Side-chain substitutions in a nanobody against a UspA domain-containing protein

The target was a UspA domain-containing protein from Marinifilaceae: MSFKKQHILVLIQDIQSTSIAIKHAFTLAKLFKSGVAIACYPSKKNKANTSVNQYLAENINLQSIPYKIIELKNSKREPNLSIQELDAIFIVTQFPKGSLNHFLKRNAIFKWILEAKIPSILVTEQTNPDCEYKNIIVPIDNKRESKEKMIWASYFGRFNNAIIHLIAPNEKSEGYLRTIKATLLFTKKMFEQFTFEYKIVKTECQSKNINREAIKFSKNYNSDLIVLMSNRNPGWITSYSGPTQLKSILRKEQNPILFINPLKDYYLPCN

The starting nanobody, numbered sequentially along its chain, was: QVQLVESGGGLVQPGRSLRLSCAASGYGARILDKAWYRQAPGKQRELVASINFFGNTKYADSVKGRFTISRDNGKNTVYLQMNSLKPEDTAVYYCNVFFLNYWGQGTQVTVSS

Co-folded model of the target and the binder:
């Protein structure tokens, strides 16, 4: 029986600004029975003598979790080729609380997150380093790509017996309501083949506000992860507008965020 | 629309090997669990092997040790390596994406002297 070693990929520029991300990566690696790949992205403030190995030995319980440290040498390297070479499951990275605008606009790590074909788990300096990923918040919207959020959330239920909280809108439009119902039906059929618990939390809002409502719910509930997706459309013409909304959320949210770029599903054109 | 394209079937002598491929496209097909099923003449369709996105696999007892399911997430493709083929393995082999209940035309595998 062949076995392929998968990795949680941590992107860092220096160890001080990514310590929470490293702790989360090892927690996730334990949950998903994977290794950790720590990818050091070159920085102009390069602290070349700071050893990631020394930090890990002093601060992280590494027992039974394999890891490796790699250097990212080419800032223009295609991120999905590196993800494929590592067989990466999630990217984990830590965002600064201050200077977020400059980070989002200019940082090569953020460009990786925007282009990645796997989800990213985003943490900040305010995120609990000892998160157990037991309560997962998933806003339901009327976008056809939204089912991918449920697929990724299901793995937390399957591997960690997490409770999945589906935050559902109250749509009045027949077309939007049909889409919400279809997404919930898909989700129920998938989740009920497993043993983890899930809950549907009905709201009074429409899909356009559901991410905001999910953030409110997470603040008033003991949650461990919010699942979000960018607003990219999967057509012939693709525009990417996710950074503005993500920026607003990251300024307010303390819980980890699972951020999903919508994949271009390989489908036939409508014409 | 979900599309599944199976390939790699054929006629082969006992003891030989074949490798089946399934290219999947469409919503959710990349990250959902995938499986190979087979159906011999006059019999019910049966699960042969399955694999999830994280590489966890499951095999029917009748193929364990001889067949290997694998995936290439970059190509959204699942493979079934079939070694030490027996006449009892003769069937139409189908690729399936769990929870989508979609079945293509399948690929015929015939093992005979």
């Amino acid at each position: 029986m062949s076995f392929k070693k998968q990795h949680i990929l941590v992107l860092i520029q220096d160890i001080q600004s990514t310590s929470i991300a490293i702790k989360h990566a090892f927690t996730l690696a334990k949950l998903f029975k994977s290794g950790v790949a720590i990818a050091c992205y070159p920085s102009k403030k390069n602290k070349a003598n700071t050893s990631v190995n020394q930090y890990l030995a002093e601060n992280i319980n590494l027992q039974s979790i394999p890891y490796k440290i790699i250097e990212l040498k080419n800032s223009k390297r295609e991120p999905n080729l590196s993800i494929q070479e590592l067989d990466a499951i999630f990217i984990v990275t830590q965002f600064p609380k201050g200077s977020l605008n400059h980070f989002l606009k200019r940082n090569a790590i953020f460009k990786w997150i925007l282009e990645a074909k796997i989800p990213s788990i985003l943490v900040t300096e305010q995120t609990n380093p000892d998160c157990e990923y037991k309560n997962i918040i998933v806003p339901i919207d009327n976008k056809r790509e939204s089912k991918e959020k449920m697929i990724w959330a299901s793995y937390f239920g399957r591997f960690n017996n997490a409770i999945i909280h589906l935050i559902a809108p109250n749509e009045k439009s027949e077309g939007y309501l049909r889409t919400i119902k279809a997404t919930l039906l898909f989700t129920k059929k998938m989740f009920e083949q497993f043993t983890f618990e899930y809950k549907i939390v009905k709201t009074e809002c429409q899909s356009k506000n559901i991410n905001r409502e999910a953030i409110k719910f997470s603040k008033n509930y003991n949650s461990d992860l919010i699942v979000l997706m960018s607003n990219r459309n999967p057509g012939w013409i693709t525009s990417y507008s996710g950074p503005t909304q993500l920026k607003s959320i990251l300024r307010k949210e303390q819980n980890p965020i699972l951020f999903i770029n919508p994949l271009k599903d390989y489908y036939l054109p409508c014409n | 629309q979900v599309q599944l394209v199976e390939s790699g079937g054929g006629l082969v002598q006992p003891g030989r090997s074949l490798r089946l491929s399934c290219a999947a496209s469409g919503y959710g097909a990349r990250i959902l669990d995938k499986a190979w099923y087979r159906q011999a003449p006059g019999k019910q369709r049966e699960l042969v092997a399955s694999i999830n996105f994280f590489g966890n696999t499951k095999y029917a007892d009748s193929v364990k040790g001889r067949f290997t399911i694998s995936r290439d997430n970059g190509k959204n493709t699942v493979y079934l390596q079939m070694n030490s083929l027996k006449p009892e393995d003769t069937a139409v082999y189908y690729c399936n994406v769990f929870f989508l209940n979609y079945w293509g035309q399948g690929t015929q595998v015939t093992v005979s002297s």

All structures and binding outcomes described here were computed, not measured.

In the first trial, engineering G28→L into CDR1 was predicted to give the target a tighter partner. Glycine had only grazed target I151, whereas leucine packed against I151 and F186, and binder Y27 gained a hydrogen bond to target E148. Covering this hydrophobic patch probably helped, and the variant became the incumbent, the best design so far.

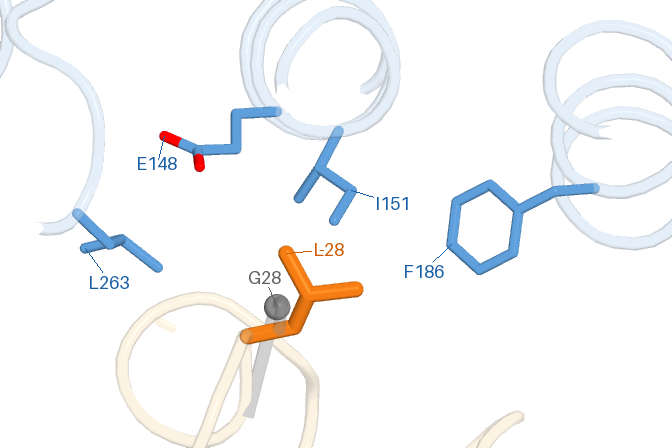
G28→L near target E148, I151, F186 and L263, with the old side chain gray, the new one orange and target residues blue. Dashes in these pictures mark polar contacts in a single prediction; the text counts only contacts that most of the models share.

Introduced into CDR2, N56→T improved the predicted affinity and was carried forward. Asparagine had rested against target F159, which threonine hardly reached, so the contacts did not explain the gain.

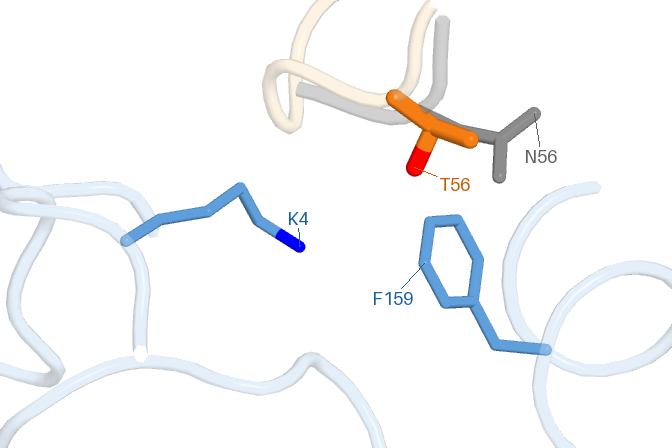
N56→T with target K4 and F159.

In the model, L32→Y in CDR1 seemed to diminish affinity sharply, and it was discarded. Leucine had packed against target I151, and tyrosine extended to F186 and M190 as well. The added contact brought no benefit, perhaps because the large, polar-tipped ring fitted this nonpolar site poorly.

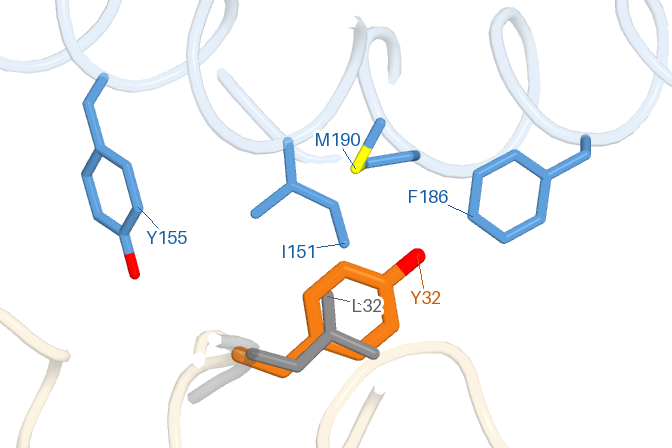
L32→Y with target I151, Y155, F186 and M190.

The modelled effect of F54→Y in CDR2 was to reduce binding, so phenylalanine stayed. Both rings lay among target F32, I89, F90, W152, Y155 and F159, although binder F53 lost contact with target I89. Burying a hydroxyl in so hydrophobic a pocket probably carried a desolvation cost.

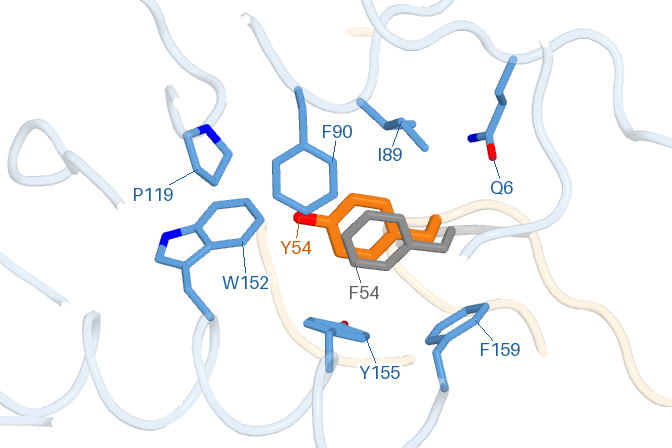
F54→Y with target I89, F90, W152, Y155 and F159.

The complex with the F54→D variant was predicted to be far less tight than the incumbent's. The binder adopted a different pose, with aspartate retaining only target F159 from the pocket. A short, charged side chain presumably could not replace the buried ring, and it was rejected.

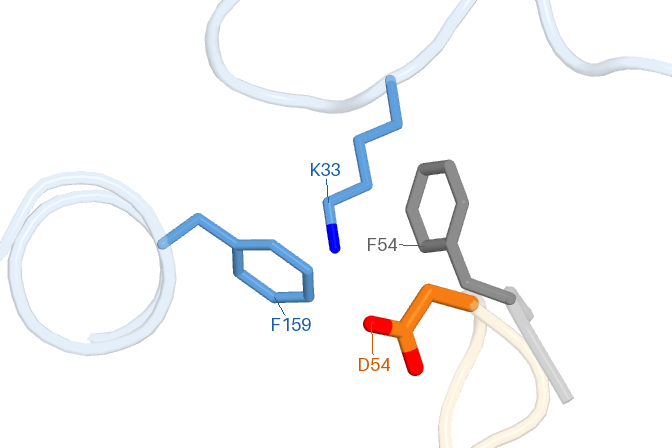
F54→D with target K33 and F159, the old binder laid onto the new pose.

Against the incumbent, the CDR3 variant F99→I was predicted to be an equally good binder and was not adopted. Phenylalanine had contacted target M190, Q193 and F194; isoleucine met F186, K189 and M190, while binder F53 lost its packing on target Y155. This helical surface apparently accepted either hydrophobic shape.

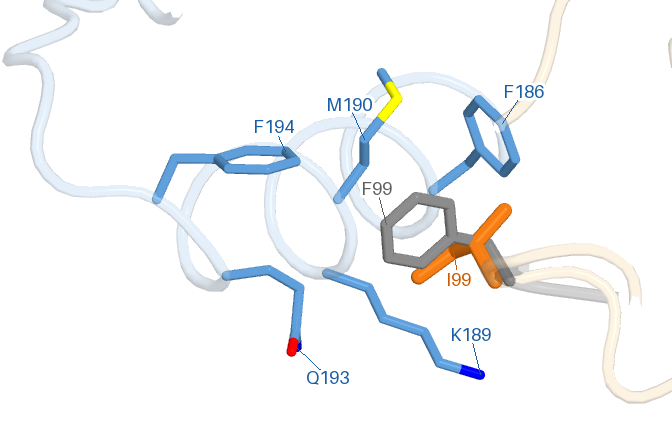
F99→I with target F186, K189, M190, Q193 and F194.

With Y27→W in CDR1, the binder was expected to be an essentially unchanged partner, and tyrosine remained. Tryptophan gave up the hydrogen bond to target E148 but spread onto R144, E145, K264 and Y267. Binder R30 traded its backbone partner, target K117, for a hydrogen bond to Y267. Gains and losses may have cancelled.

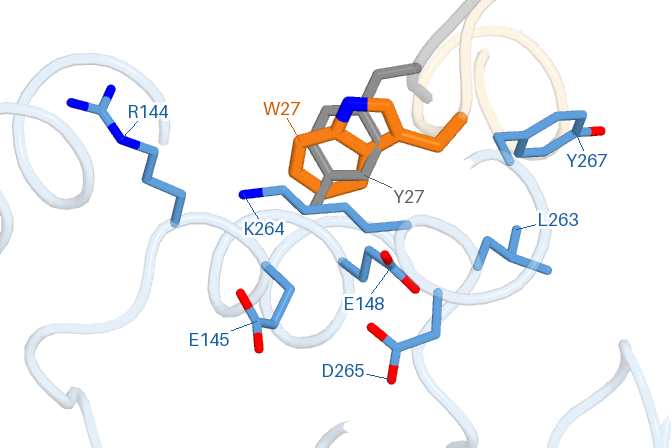
Y27→W with target R144, E145, E148, L263, K264 and Y267.

Introduced together, L28→P + L32→V + F54→E severely compromised the predicted affinity and were discarded. No reliable pose emerged, so new contacts could not be assigned. Both leucines had packed against target I151. Placing a charge at the pocket position recalled F54→D, but no single substitution could be blamed.

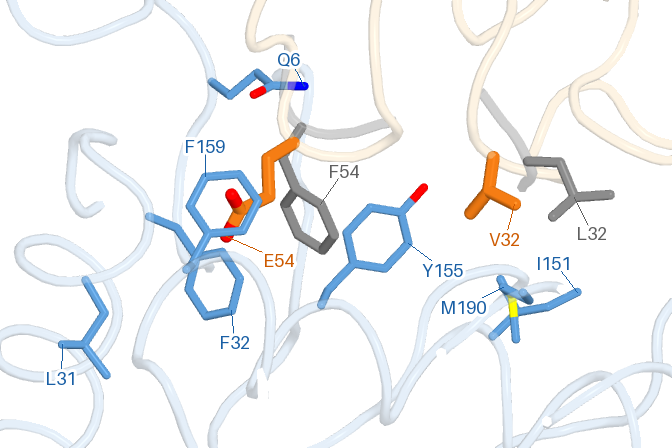
F54→E and L32→V laid onto the earlier pose, with target F32, I151, Y155 and F159.

The combination L28→A + F54→N + G55→T seemed to weaken modelled affinity greatly and was also dropped. In a different pose, alanine made no stable contact, asparagine merely brushed target K33 and F159, and threonine grazed K4 where glycine had grazed Q6. Losing two hydrophobic side chains at once was a plausible cause.

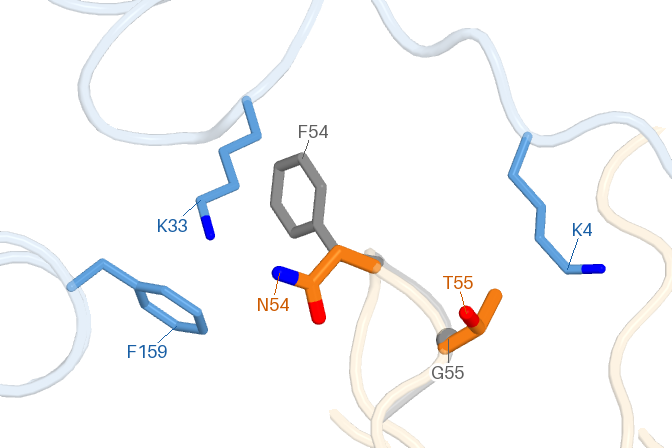
F54→N and G55→T with target K4, K33 and F159, the old binder laid onto the new pose.

The predicted effect of N52→T + F53→L + G55→K, all in CDR2, was to boost binding, and this variant became the incumbent. Position 52 moved its packing from target Y155 to F159. Leucine lost target I89 but preserved the packing on W152 and Y155 and the backbone hydrogen bond to Q6. Lysine lay against target Q6 and formed a salt bridge with D87, which glycine could not offer. That charge pairing may have helped, though its contribution was not isolated.

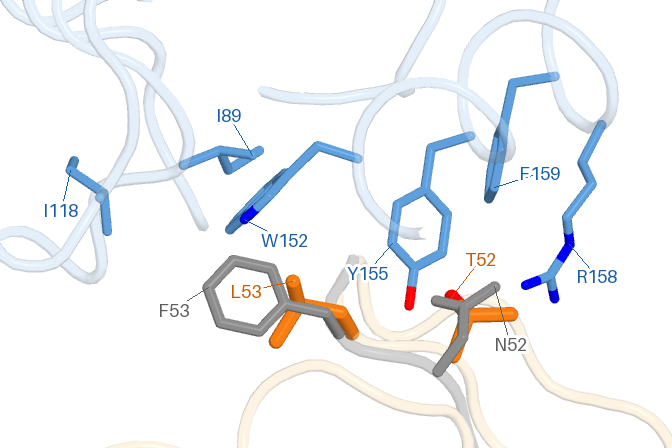
F53→L and N52→T with target I89, W152, Y155 and F159.

The complex with G26→E + L28→I + K55→N was computed to be much less tight than the incumbent's, and the variant was rejected. The pose shifted, and glutamate only skimmed target Y266, where glycine had made no steady contact. Isoleucine lost hold of target I151 and F186, asparagine lacked the salt bridge to D87, and binder Y27 lost its hydrogen bond. Any of these losses could have contributed.

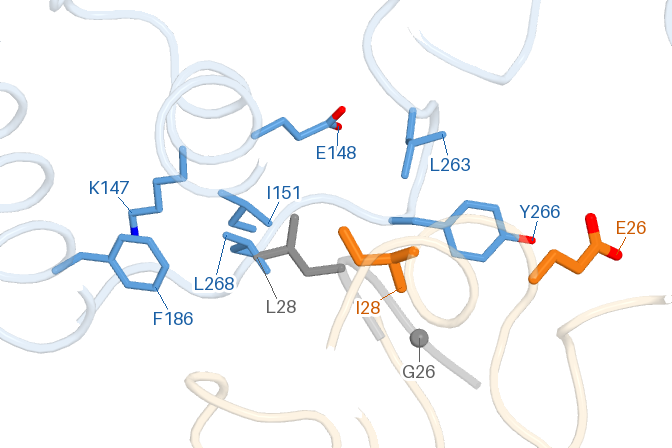
L28→I and G26→E with target I151, F186 and Y266.

Retested on the new incumbent, Y27→W gave an equally good predicted binder and was not kept. Tryptophan again forfeited the hydrogen bond to target E148, while packing against E145, E148, L263 and K264. That bond therefore appeared dispensable.

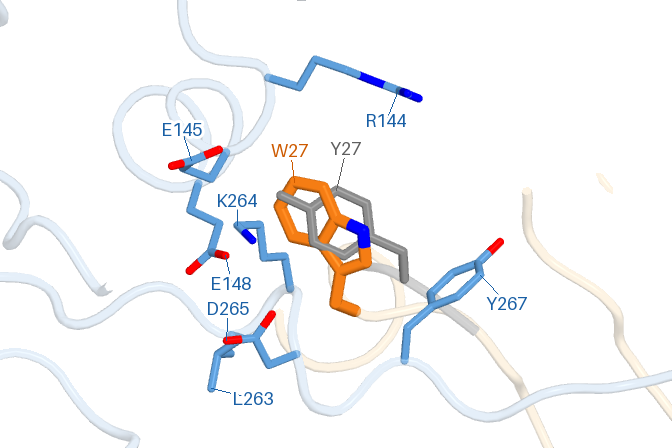
Y27→W with target E145, E148, L263 and K264.

Engineering L28→F into the binder was expected to leave it about as tight a partner, so leucine stayed. Phenylalanine maintained contact with target I151 and F186 and added K147 and E148. Leucine may already have covered the useful hydrophobic area, leaving little to gain from charged neighbours.

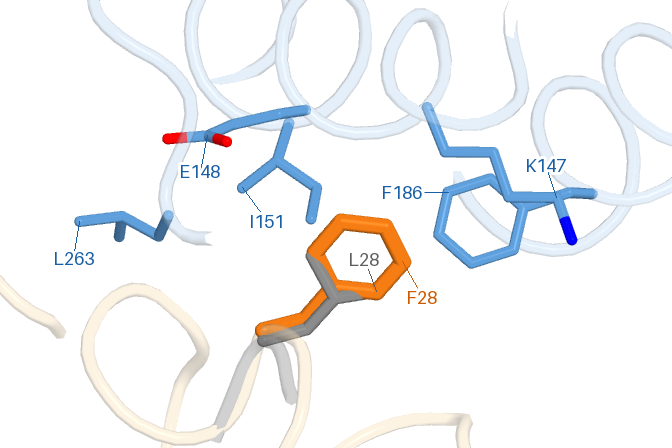
L28→F with target K147, E148, I151 and F186.

Introduced jointly, L28→I + R30→E + F99→D lowered the predicted affinity and were set aside. This time isoleucine held target I151 and F186 and reached E148. Glutamate in CDR1 packed against target L263, which arginine had only brushed, while aspartate kept M190 but lost F186 and K189. A carboxylate on that largely hydrophobic surface was a plausible but unproven liability.

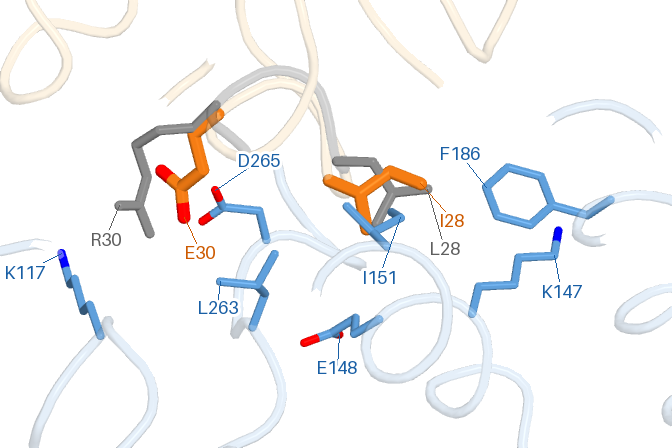
L28→I and R30→E with target K117, E148, I151, F186 and L263.

In the model, D33→V in CDR1 seemed to diminish affinity markedly, and aspartate was retained. Its salt bridge with target R158 gave way to faint contact with Y155 and R158, and binder Y27 lost its hydrogen bond. Since that bond had seemed dispensable, the missing charge pair was the likelier cause.

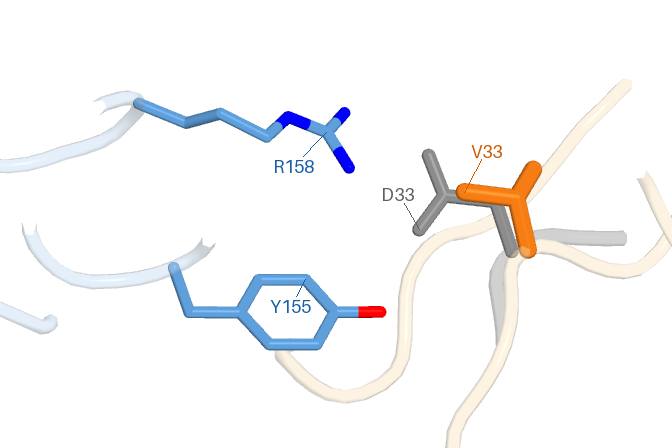
D33→V with target Y155 and R158.

The substitution Y27→I left predicted binding much as it was, and the incumbent stood. Isoleucine still packed against target E148 and L263, without the hydrogen bond or the contact with D265. Nonpolar bulk apparently sufficed here, even without a ring.

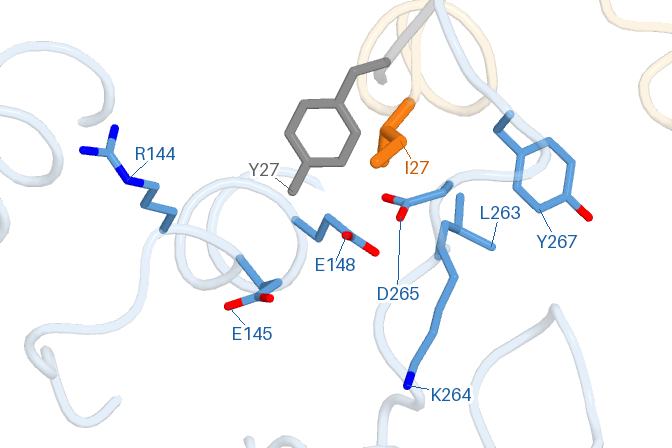
Y27→I with target E148, L263 and D265.

The complex with the CDR3 variant L100→I was predicted to be about as tight as the incumbent's, so leucine remained. Both isomers only grazed target F186, probably too lightly for their branching to matter.

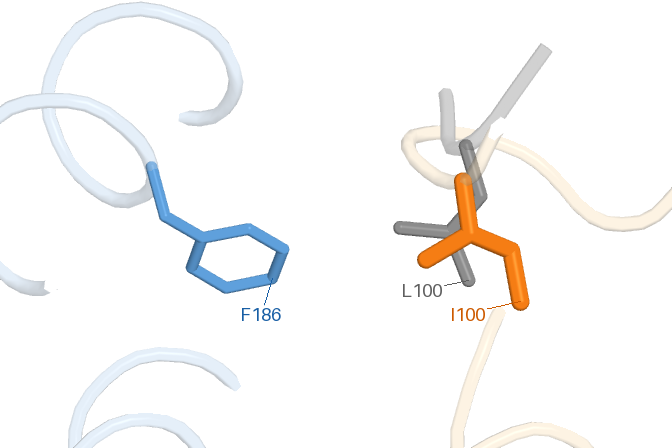
L100→I with target F186.

The best design overall carried G28→L + N52→T + F53→L + G55→K + N56→T. It had a confidently modelled interface and was predicted to bind far better than the starting nanobody.

Its sequence was: QVQLVESGGGLVQPGRSLRLSCAASGYLARILDKAWYRQAPGKQRELVASITLFKTTKYADSVKGRFTISRDNGKNTVYLQMNSLKPEDTAVYYCNVFFLNYWGQGTQVTVSS

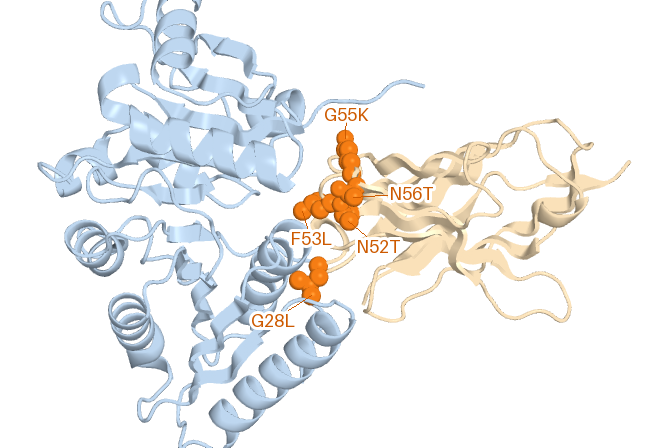
The final complex, with the target pale blue, the binder pale orange and side chains that differ from the start as orange spheres.

For this target, the predictions favored hydrophobic packing supported by complementary charges. The clearest preferences were for binder F54, in the pocket of target F32, I89, F90, Y155 and F159, and binder D33, paired with target R158. Binder position 28 was served by leucine or phenylalanine against target I151 and F186, while position 32 did better with leucine than tyrosine. Binder I31 and L53 packed on target W152 and made backbone hydrogen bonds to Y155 and Q6, respectively.

In CDR2, threonine was favored at 56, and T52, L53 and K55 were favored as a set, with the lysine facing target D87. Binder positions 27, 99 and 100 tolerated the other hydrophobic residues tried. The predictions argued against a hydroxyl or charge at 54, a bulky ring at 32 and removal of the acid at 33, and touching more target residues was not by itself an advantage.